Q: The target is a putative quinol monooxygenase from Mangrovibacterium.

Target sequence: MINVIATFAVLKEQTDCFLELAEELVNETVKEAGCIEYELIRDQDSRSVFIMVEKWESKEHLDSHSNSDHFRRIIPQISKLVEQEITVRVCNKVF

Starting antibody Fv, numbered sequentially along each chain: VH: QVQLVESGGGVVQPGRSLRLSCAASGFTLSKYLMHWVRQTTGKGLEWVAIIINNAGFTYYADSVKGRLTISRDNSKNTLYLQMNSLRVEDTALYYCARDNEDDDYLGMAFDIWGQGTMVTVSS VL: DIQMTQSPSTLSASVGDRVTITCRASQSINTGVAWYQQKPGKAPNLLIYKASTLQSGVPSRFSGSGSGTEFTLTISSLQPDDFATYYCQQETINLTFGQGTRVEIK

Computed backbone of the complex, before any changes:
């Protein structure tokens, strides 16, 4: 069981474009084997900050996701819309 | 003013390793998608690798996957290509290339190229 | 993967001619095509992206058109500086290049 937090600091003018791409990414990713959770949430105070909250059955499933056609197509486009590098934290549940 | 300069090419035997460097000037490397593209007389231009950010978002052409590794050092404003287990078919002129910047453009086209560094793999 | 096929492979032309080069994608790619010029001993130079958007600093005699599967690069009046090899490139999925079109002096 793998928990992932990915943070996107999106350019303020580009949030609608980001959301369109992120929605497509979510729609395709939830069809993948081993995808338990894949949800985009938005910071309440910093409205241009978004977080992908992910849960995967295994490291192998997460690796397959990172090499999927939809990920390889969409993530380079999303990266053009962020003001900082995308941060990714791969985590284990503590409690 | 904006420039990419590759180095580290050479002649090596099959199975050996090389590390290519690409020094950027006139812009900040970490603000752009960066690529390696190679060229041969027989196969023409072939995209090799992309680095999106340092959090491990890297992708490779199938022909080089598992053997070549793209990376960058933001403090040196330098892109790298680590080339392991080299094969004769890896013989090419290697370019680093900057993905273009257009507010309304999400496709990947290369607006700045270096002059290339030659890699020759022969016995 | 999407393949890009250019035609012709070689084209002979005179200064002042109108030159048209075509690129066909194996599947629809909307407008996701870039065009490059490469002279001997030099790196490729971006001419056109998004099928028809002229890169800054590129002469207006260059133009691009097309969508879906068929794309063209046109040079309205060929100049001596335009004798070079031209490549199309698919911009979004696997970044495949066409095999090139060499434009030679007649």
């Amino acid at each position: 069981m793998i928990n992932v937090i990915a943070t996107f600091a999106v350019l303020k003018e580009q949030t609608d474009c980001f959301l369109e791409l992120a929605e497509e990414l979510v729609n395709e990713t939830v069809k993948e084997a081993g995808c338990i959770e894949y949800e985009l949430i938005r910071d309440q105070d910093s409205r241009s900050v978004f977080i992908m909250v992910e849960k995967w059955e295994s490291k192998e499933h997460l690796d397959s996701h990172s090499n999927s056609d939809h990920f390889r197509r969409i993530i380079p486009q999303i990266s053009k819309l962020v003001e900082q590098e995308i941060t990714v934290r791969v985590c284990n549940k503590v409690f | 003013q904006v420039q990419l300069v590759e180095s580290g090419g050479g002649v090596v035997q099959p199975g050996r390793s090389l590390r290519l460097s690409c020094a950027a000037s006139g812009f900040t490397l970490s603000k752009y998608l960066m690529h390696w593209v190679r060229q041969t007389t027989g196969k023409g231009l072939e995209w090799v690798a992309i680095i999106i950010n340092n959090a491990g978002f890297t992708y490779y052409a199938d022909s080089v996957k598992g053997r070549l590794t793209i990376s960058r050092d933001n403090s040196k404003n330098t892109l790298y290509l680590q080339m392991n287990s080299l094969r004769v078919e890896d013989t090419a002129l290697y370019y680093c290339a900057r993905d273009n910047e257009d507010d309304d453009y999400l496709g990947m086209a290369f607006d700045i190229w270096g002059q290339g560094t030659m890699v020759t793999v022969s016995s | 993967d999407i393949q890009m096929t250019q035609s012709p492979s070689t084209l002979s032309a005179s200064v002042g001619d109108r030159v048209t080069i075509t690129c066909r994608a194996s599947q629809s790619i909307n407008t996701g095509v870039a065009w490059y010029q490469q002279k001997p001993g030099k790196a490729p130079n971006l001419l056109i992206y998004k099928a028809s958007t002229l890169q800054s600093g590129v002469p207006s005699r260059f133009s691009g058109s097309g969508s879906g599967t068929e794309f063209t690069l046109t040079i309205s009046s060929l100049q001596p500086d335009d004798f070079a090899t031209y490549y199309c490139q698919q911009e979004t999925i696997n970044l495949t290049f066409g095999q090139g079109t060499r434009v030679e002096i007649k």

A: All structures and effects here are computed, and none has been confirmed by experiment.

Q: The first trial changes VH serine 30 to glycine, in CDR-H1, where the serine grazes target Glu85. Would you keep the variant or drop it?

A: Either way; predicted binding doesn't shift, and the starting sequence remains the working design. Glycine also grazes Glu85, so the serine hydroxyl seems to add little.

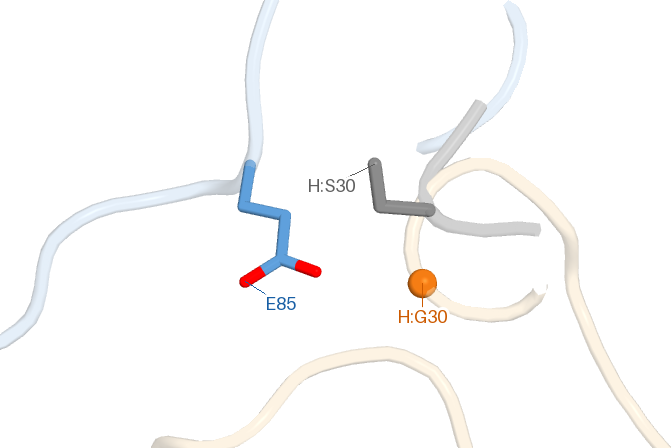
VH serine 30 to glycine near target Glu85, with the old side chain gray, the new one orange and target residues blue. The close-ups each come from a single predicted structure, whose polar contacts are dashed; the text follows the consensus of the predictions, so the two can differ.

Q: VH Leu106, in CDR-H3, packs against target Gln77 and Leu81. Is leucine 106 to serine an upgrade or a downgrade?

A: A large predicted downgrade. The variant cannot be placed reliably on the target. Small, polar serine probably cannot replace leucine's hydrophobic contact with that helix.

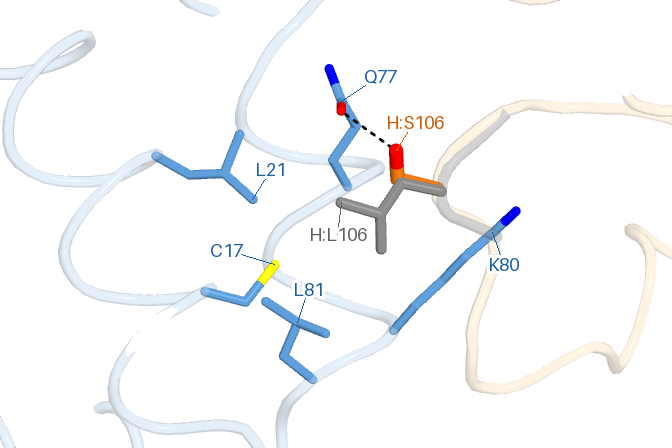
VH leucine 106 to serine, with target Gln77, Lys80 and Leu81.

Q: Back at the residue grazing target Glu85, how does VH serine 30 to lysine change binding?

A: It leaves predicted binding about as is, and isn't adopted. Despite its opposite charge, lysine finds no stable partner, and VH Asn53 loses a hydrogen bond to the backbone of target Ile86. Position 30 appears peripheral.

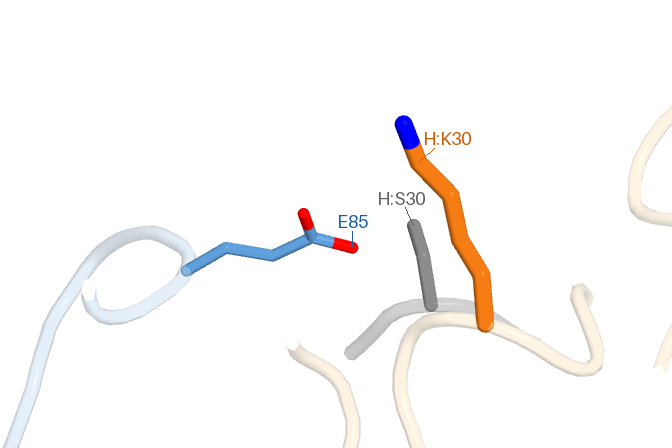
VH serine 30 to lysine, with target Glu85.

Q: VH Met108, in CDR-H3, rests on target Pro76. Predict the consequence of methionine 108 to leucine.

A: Probably stronger engagement, and this becomes the working design. Leucine still rests on Pro76, and its less flexible side chain may fit the ring better. VH Tyr59 gains a hydrogen bond to the target's Ser66 backbone, and VL Ile93 meets target Arg72. Meanwhile VH Ile52 leaves target Ile75, and VH Asn53 loses its bond to target Ile86.

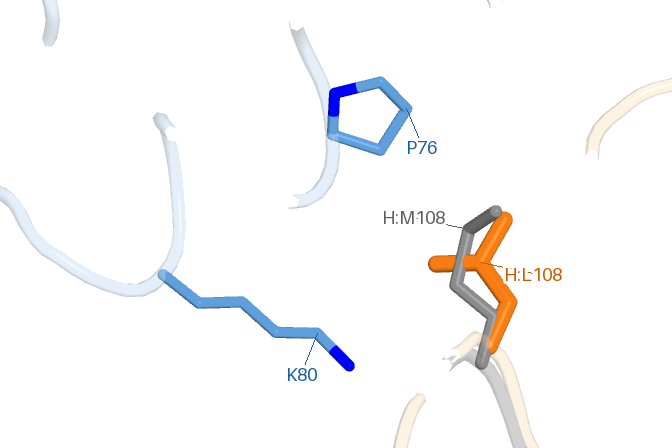
VH methionine 108 to leucine, with target Pro76 and Lys80.

Q: VH Leu106 now touches target Gln77, Lys80 and Leu81. Would leucine 106 to valine help or hurt?

A: It is predicted to hurt, so leucine stays. Valine keeps Gln77 and Leu81 but misses Lys80. It is hydrophobic but shorter, and likely fills the site less well.

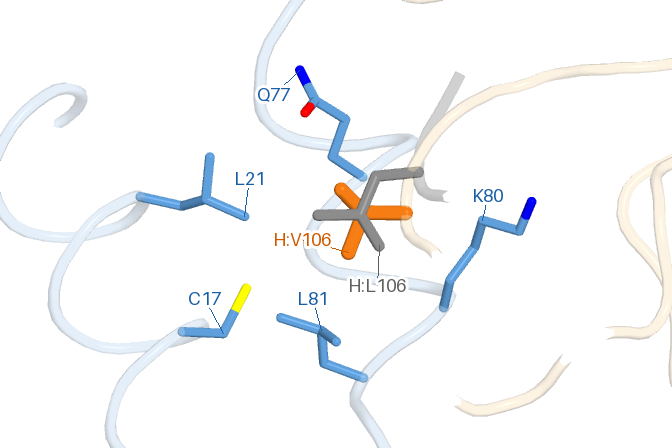
VH leucine 106 to valine, with target Gln77, Lys80 and Leu81.

Q: Against those same three target residues, would you keep or drop VH leucine 106 to threonine?

A: Drop it; predicted binding suffers badly. Threonine touches Gln77 and Leu81 and even hydrogen-bonds to Gln77. Since it is shaped much like valine, the larger loss suggests that polarity is costly here.

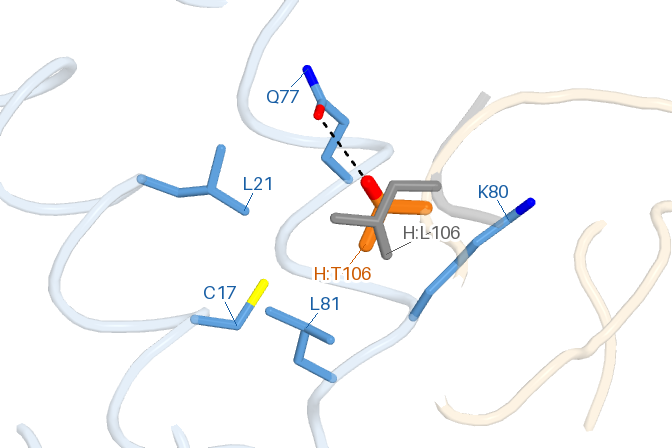
VH leucine 106 to threonine, with target Gln77, Lys80 and Leu81.

Q: VH Glu101, in CDR-H3, has no lasting contact with the target. Is glutamate 101 to leucine an upgrade or a downgrade?

A: A predicted upgrade, carried into the working design. Leucine makes no lasting contact either, and VH Leu106 slips off target Lys80, so the contacts don't explain the gain. Removing a charge from this acidic loop may alter how it sits.

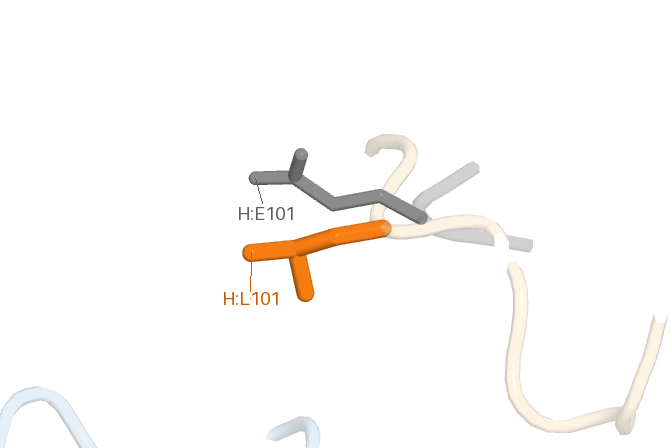
VH glutamate 101 to leucine, with no target residue near enough to draw.

Q: The next trial combines VH isoleucine 52 to valine, tyrosine 59 to phenylalanine and tyrosine 105 to lysine. In CDR-H2, Ile52 touches target Pro76, while Tyr59 lies on target Arg72 and Ile75 and bonds to the Ser66 backbone. In CDR-H3, Tyr105 brushes target Lys80. How does binding change?

A: Predicted binding erodes sharply, and the set is discarded. VH Val52 keeps Pro76. VH Phe59 covers target Phe71, Arg72, Ile75 and Pro76 but lacks the hydroxyl for the Ser66 bond, and VH Lys105 brings a like charge near Lys80. At target Arg72, VH Asp62 gains a salt bridge while VL Asn94 loses a hydrogen bond. Repulsion and lost bonds are plausible causes, but no single mutation can be blamed.

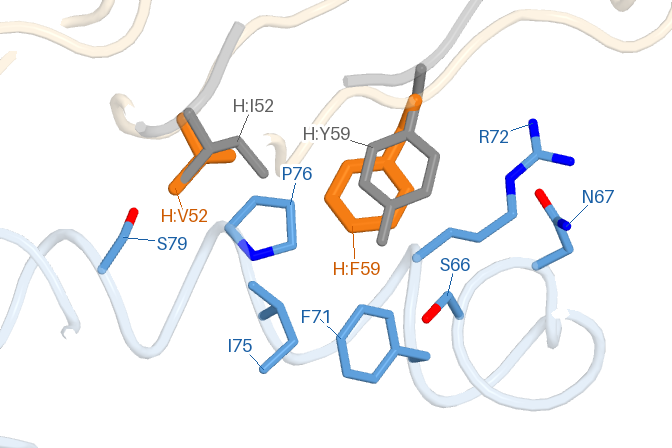
VH tyrosine 59 to phenylalanine and isoleucine 52 to valine, with target Ser66, Phe71, Arg72, Ile75 and Pro76.

Q: VH Gly107, in CDR-H3, hydrogen-bonds through its backbone to target Lys80. What do you predict for glycine 107 to arginine?

A: Probably much weaker engagement, so glycine stays. The backbone bond survives, leaving the loss unexplained by contacts. A bulky positive side chain may crowd the loop or repel Lys80.

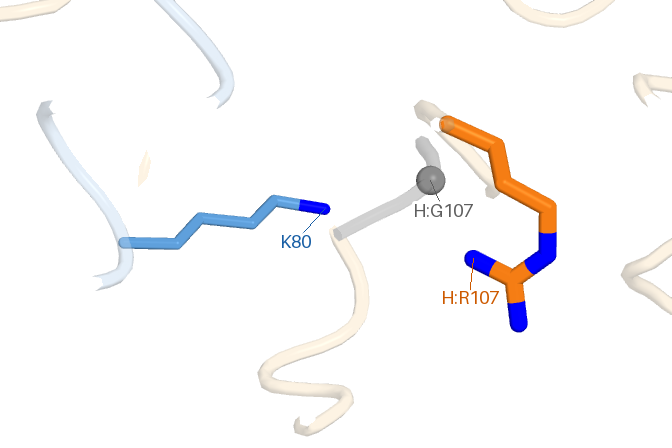
VH glycine 107 to arginine, with target Lys80.

Q: VH Tyr105 only brushes target Lys80. Would tyrosine 105 to glutamate help or hurt?

A: Hurt, according to the prediction, and it is set aside. Glutamate bonds to Lys80 through its backbone but forms no salt bridge, and VH Tyr59 gains contact with target Phe71. Neither explains the decline; perhaps the tyrosine ring supports the loop.

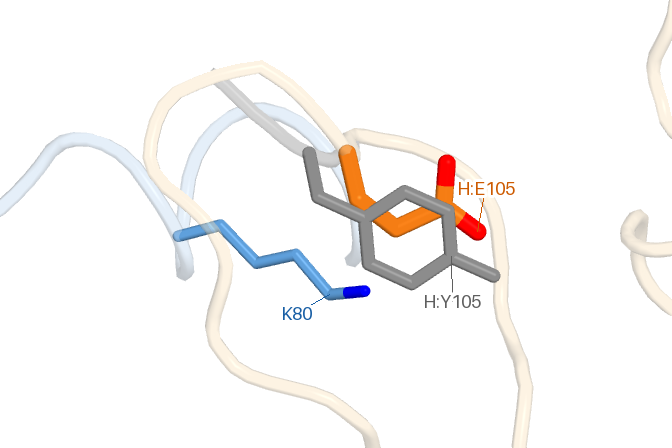
VH tyrosine 105 to glutamate, with target Lys80.

Q: With VH Leu106 on target Gln77 and Leu81, would you keep or drop leucine 106 to asparagine?

A: Drop it; predicted binding falls steeply. Asparagine merely skims target Gln77 and Lys80 and loses Leu81. It is close to leucine in size, so hydrophobic character seems to matter as well as bulk.

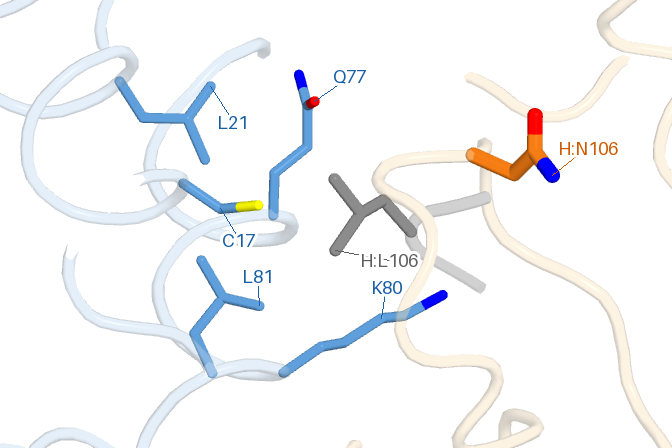
VH leucine 106 to asparagine, with target Gln77, Lys80 and Leu81.

Q: VH Leu33, in CDR-H1, sits against target Pro76 and Lys80. Is leucine 33 to aspartate an upgrade or a downgrade?

A: A severe predicted downgrade, with no dependable docked arrangement. The leucine probably covers the proline ring and the lysine's hydrocarbon stem, a poor place to bury a charge.

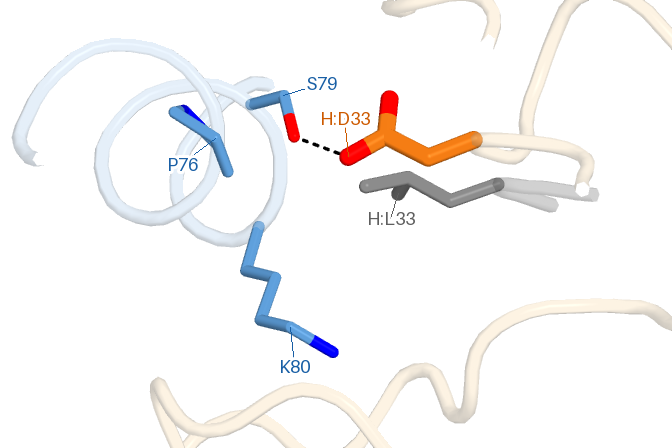
VH leucine 33 to aspartate, with target Pro76, Ser79 and Lys80.

Q: Now take VH alanine 55 to asparagine, aspartate 99 to glycine and leucine 106 to serine together. Ala55, in CDR-H2, touches target Val88; Asp99, in CDR-H3, salt-bridges target Lys80; and Leu106 meets target Gln77 and Leu81. What happens to binding?

A: Predicted binding erodes heavily, and the variant's position on the target is uncertain. It is dropped. Serine 106 was damaging alone in the starting design, so the cost of the other two mutations is unknown.

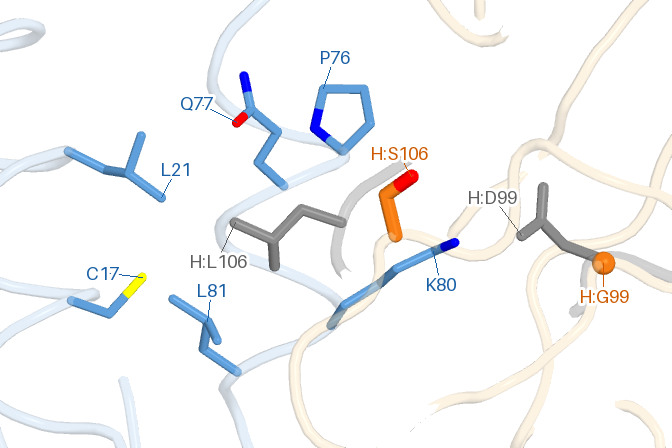
VH leucine 106 to serine and aspartate 99 to glycine, laid onto the earlier design's pose, with target Pro76, Gln77, Lys80 and Leu81.

Q: Predict the consequence of VH leucine 106 to serine alone in the current working design, where the leucine contacts target Gln77 and Leu81.

A: Probably far weaker engagement again, so leucine remains. Serine touches and hydrogen-bonds to Gln77 but loses Leu81. VH Leu33 also leaves target Pro76, and VH Tyr59 loses its bond to target Ser66. New backbone bonds from VH Tyr60 and Asp103 to the target apparently cannot make up for the lost packing.

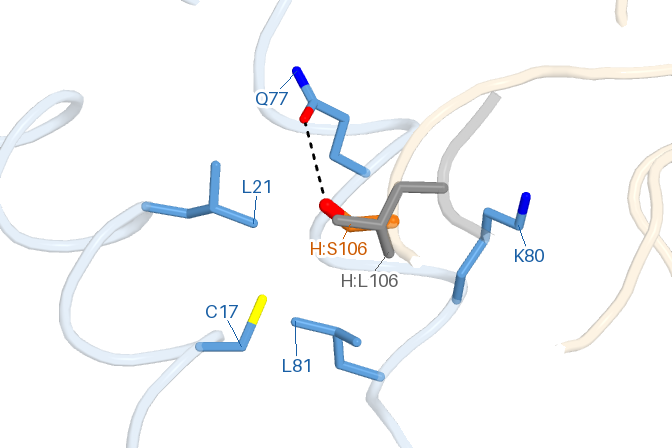
VH leucine 106 to serine, with target Gln77, Lys80 and Leu81.

Q: Consider VH glycine 56 to valine and phenylalanine 57 to tyrosine, in CDR-H2, with VL isoleucine 93 to leucine, in CDR-L3. Gly56 has no lasting contact, Phe57 lies on target Phe71, Ile75 and Ile86, and Ile93 grazes target Arg72 and Pro76. Would these help or hurt?

A: They are predicted to help, and all three join the working design. VH Val56 reaches target Val88, VH Tyr57 keeps Phe71 and Ile75 while trading Ile86 for Val88, and VL Leu93 settles against Arg72 and Pro76. Fuller hydrophobic coverage is the likely reason, though the credit belongs to the set.

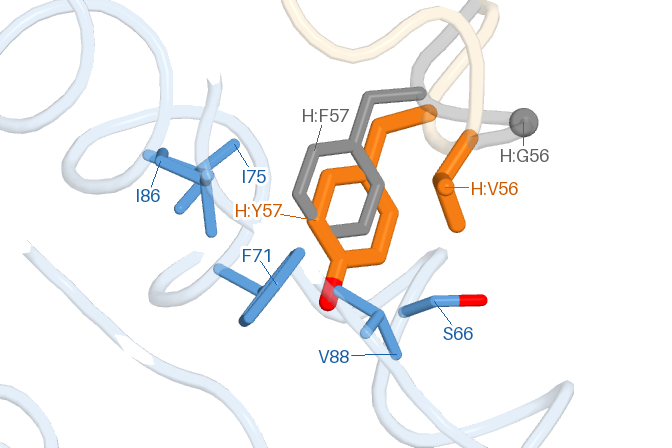
VH phenylalanine 57 to tyrosine and glycine 56 to valine, with target Phe71, Ile75, Ile86 and Val88.

Q: VH Tyr105 still just brushes target Lys80. Would you keep or drop tyrosine 105 to proline?

A: Drop it; predicted binding suffers greatly. Proline packs against target Lys80 and Leu81, but VH Tyr57 loses target Val88. Proline's rigid backbone may distort the loop, and as with glutamate, the aromatic ring is gone.

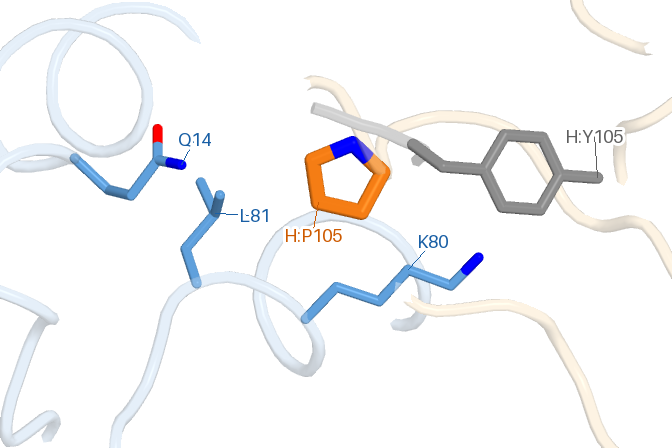
VH tyrosine 105 to proline, with target Gln14, Lys80 and Leu81.

Q: VH Asn100, in CDR-H3, makes a backbone hydrogen bond to target Lys80. Is asparagine 100 to leucine an upgrade or a downgrade?

A: Neither; a predicted sideways move, so asparagine stays. Leucine makes the same bond, which presumably depends little on the side chain.

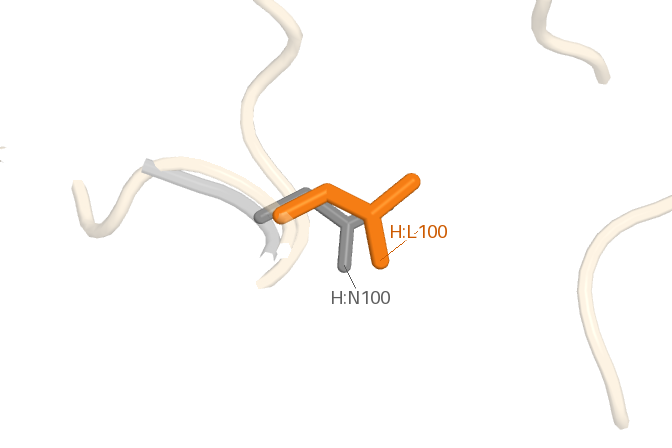
VH asparagine 100 to leucine, with no target residue near enough to draw.

Q: VH Val56 touches target Val88, VH Asp99 salt-bridges target Lys80, and VH Tyr105 brushes that lysine. How do valine 56 to isoleucine, aspartate 99 to asparagine and tyrosine 105 to phenylalanine together change binding?

A: They erode predicted binding sharply and are not kept. VH Ile56 and Phe105 reproduce the old contacts, whereas neutral VH Asn99 only skims Lys80. The lost salt bridge is the leading suspect, though this trial doesn't isolate it.

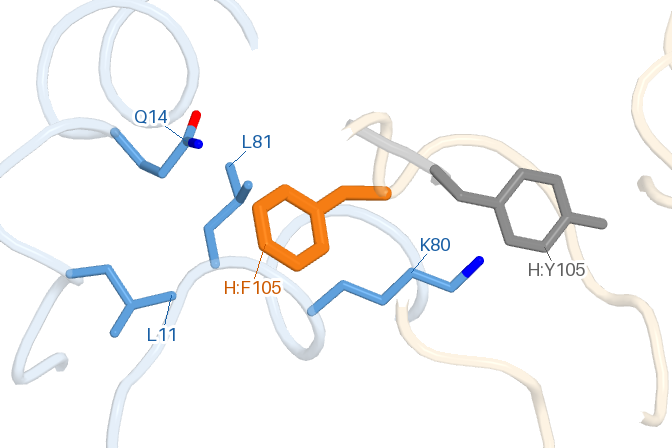
VH tyrosine 105 to phenylalanine, with target Leu11, Gln14, Lys80 and Leu81.

Q: Which design is best overall?

A: The one with VH Val56, Tyr57, Leu101 and Leu108 and VL Leu93. Its interface is confidently modelled, and it is predicted to bind far better than the start.

Final sequence: VH: QVQLVESGGGVVQPGRSLRLSCAASGFTLSKYLMHWVRQTTGKGLEWVAIIINNAVYTYYADSVKGRLTISRDNSKNTLYLQMNSLRVEDTALYYCARDNLDDDYLGLAFDIWGQGTMVTVSS VL: DIQMTQSPSTLSASVGDRVTITCRASQSINTGVAWYQQKPGKAPNLLIYKASTLQSGVPSRFSGSGSGTEFTLTISSLQPDDFATYYCQQETLNLTFGQGTRVEIK

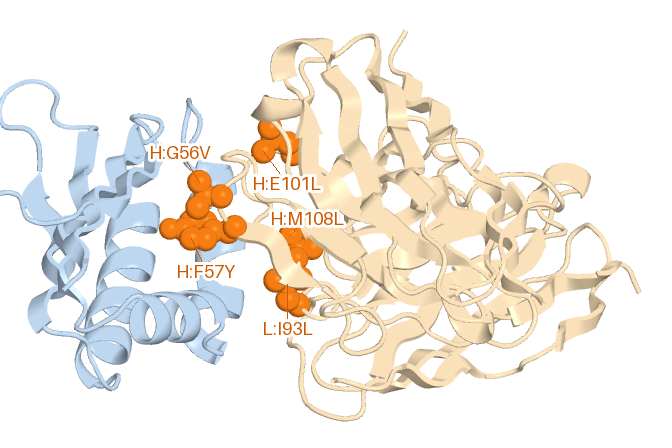
The final complex, with the target pale blue, the binder pale orange and side chains that differ from the start as orange spheres.

Q: What does this target want from a binder?

A: The predictions favor hydrophobic coverage of the target's helical surface from Phe71 to Leu81, extending to Val88 on a strand. That means leucine at VH 106 against Gln77 and Leu81, and leucines at VH 33 and 108 around Pro76, which VH Ile52 also touches. VH Val56, VH Tyr57 and VL Leu93 are favored as a group, covering Val88, Phe71, Ile75, Arg72 and Pro76.

Target Lys80 is the polar hub. It takes a salt bridge from VH Asp99 and backbone bonds from VH Asn100 and Gly107, and in the final model VH Leu101 packs against it too. Around the edge, VH Tyr59 bonds to target Ser66, VL Asn94 to target Arg72, and the framework's VH Arg72 and Asn74 to target Glu85.

The predictions argue against shorter or polar residues at VH 106, aspartate at VH 33, arginine at VH 107, and glutamate or proline in place of VH Tyr105. Removing VH Asp99 looks risky, though it is only tested in combination. VH 30 and 100 tolerate the changes tried, without gain. An added contact or hydrogen bond is not enough by itself, especially when it costs hydrophobic packing.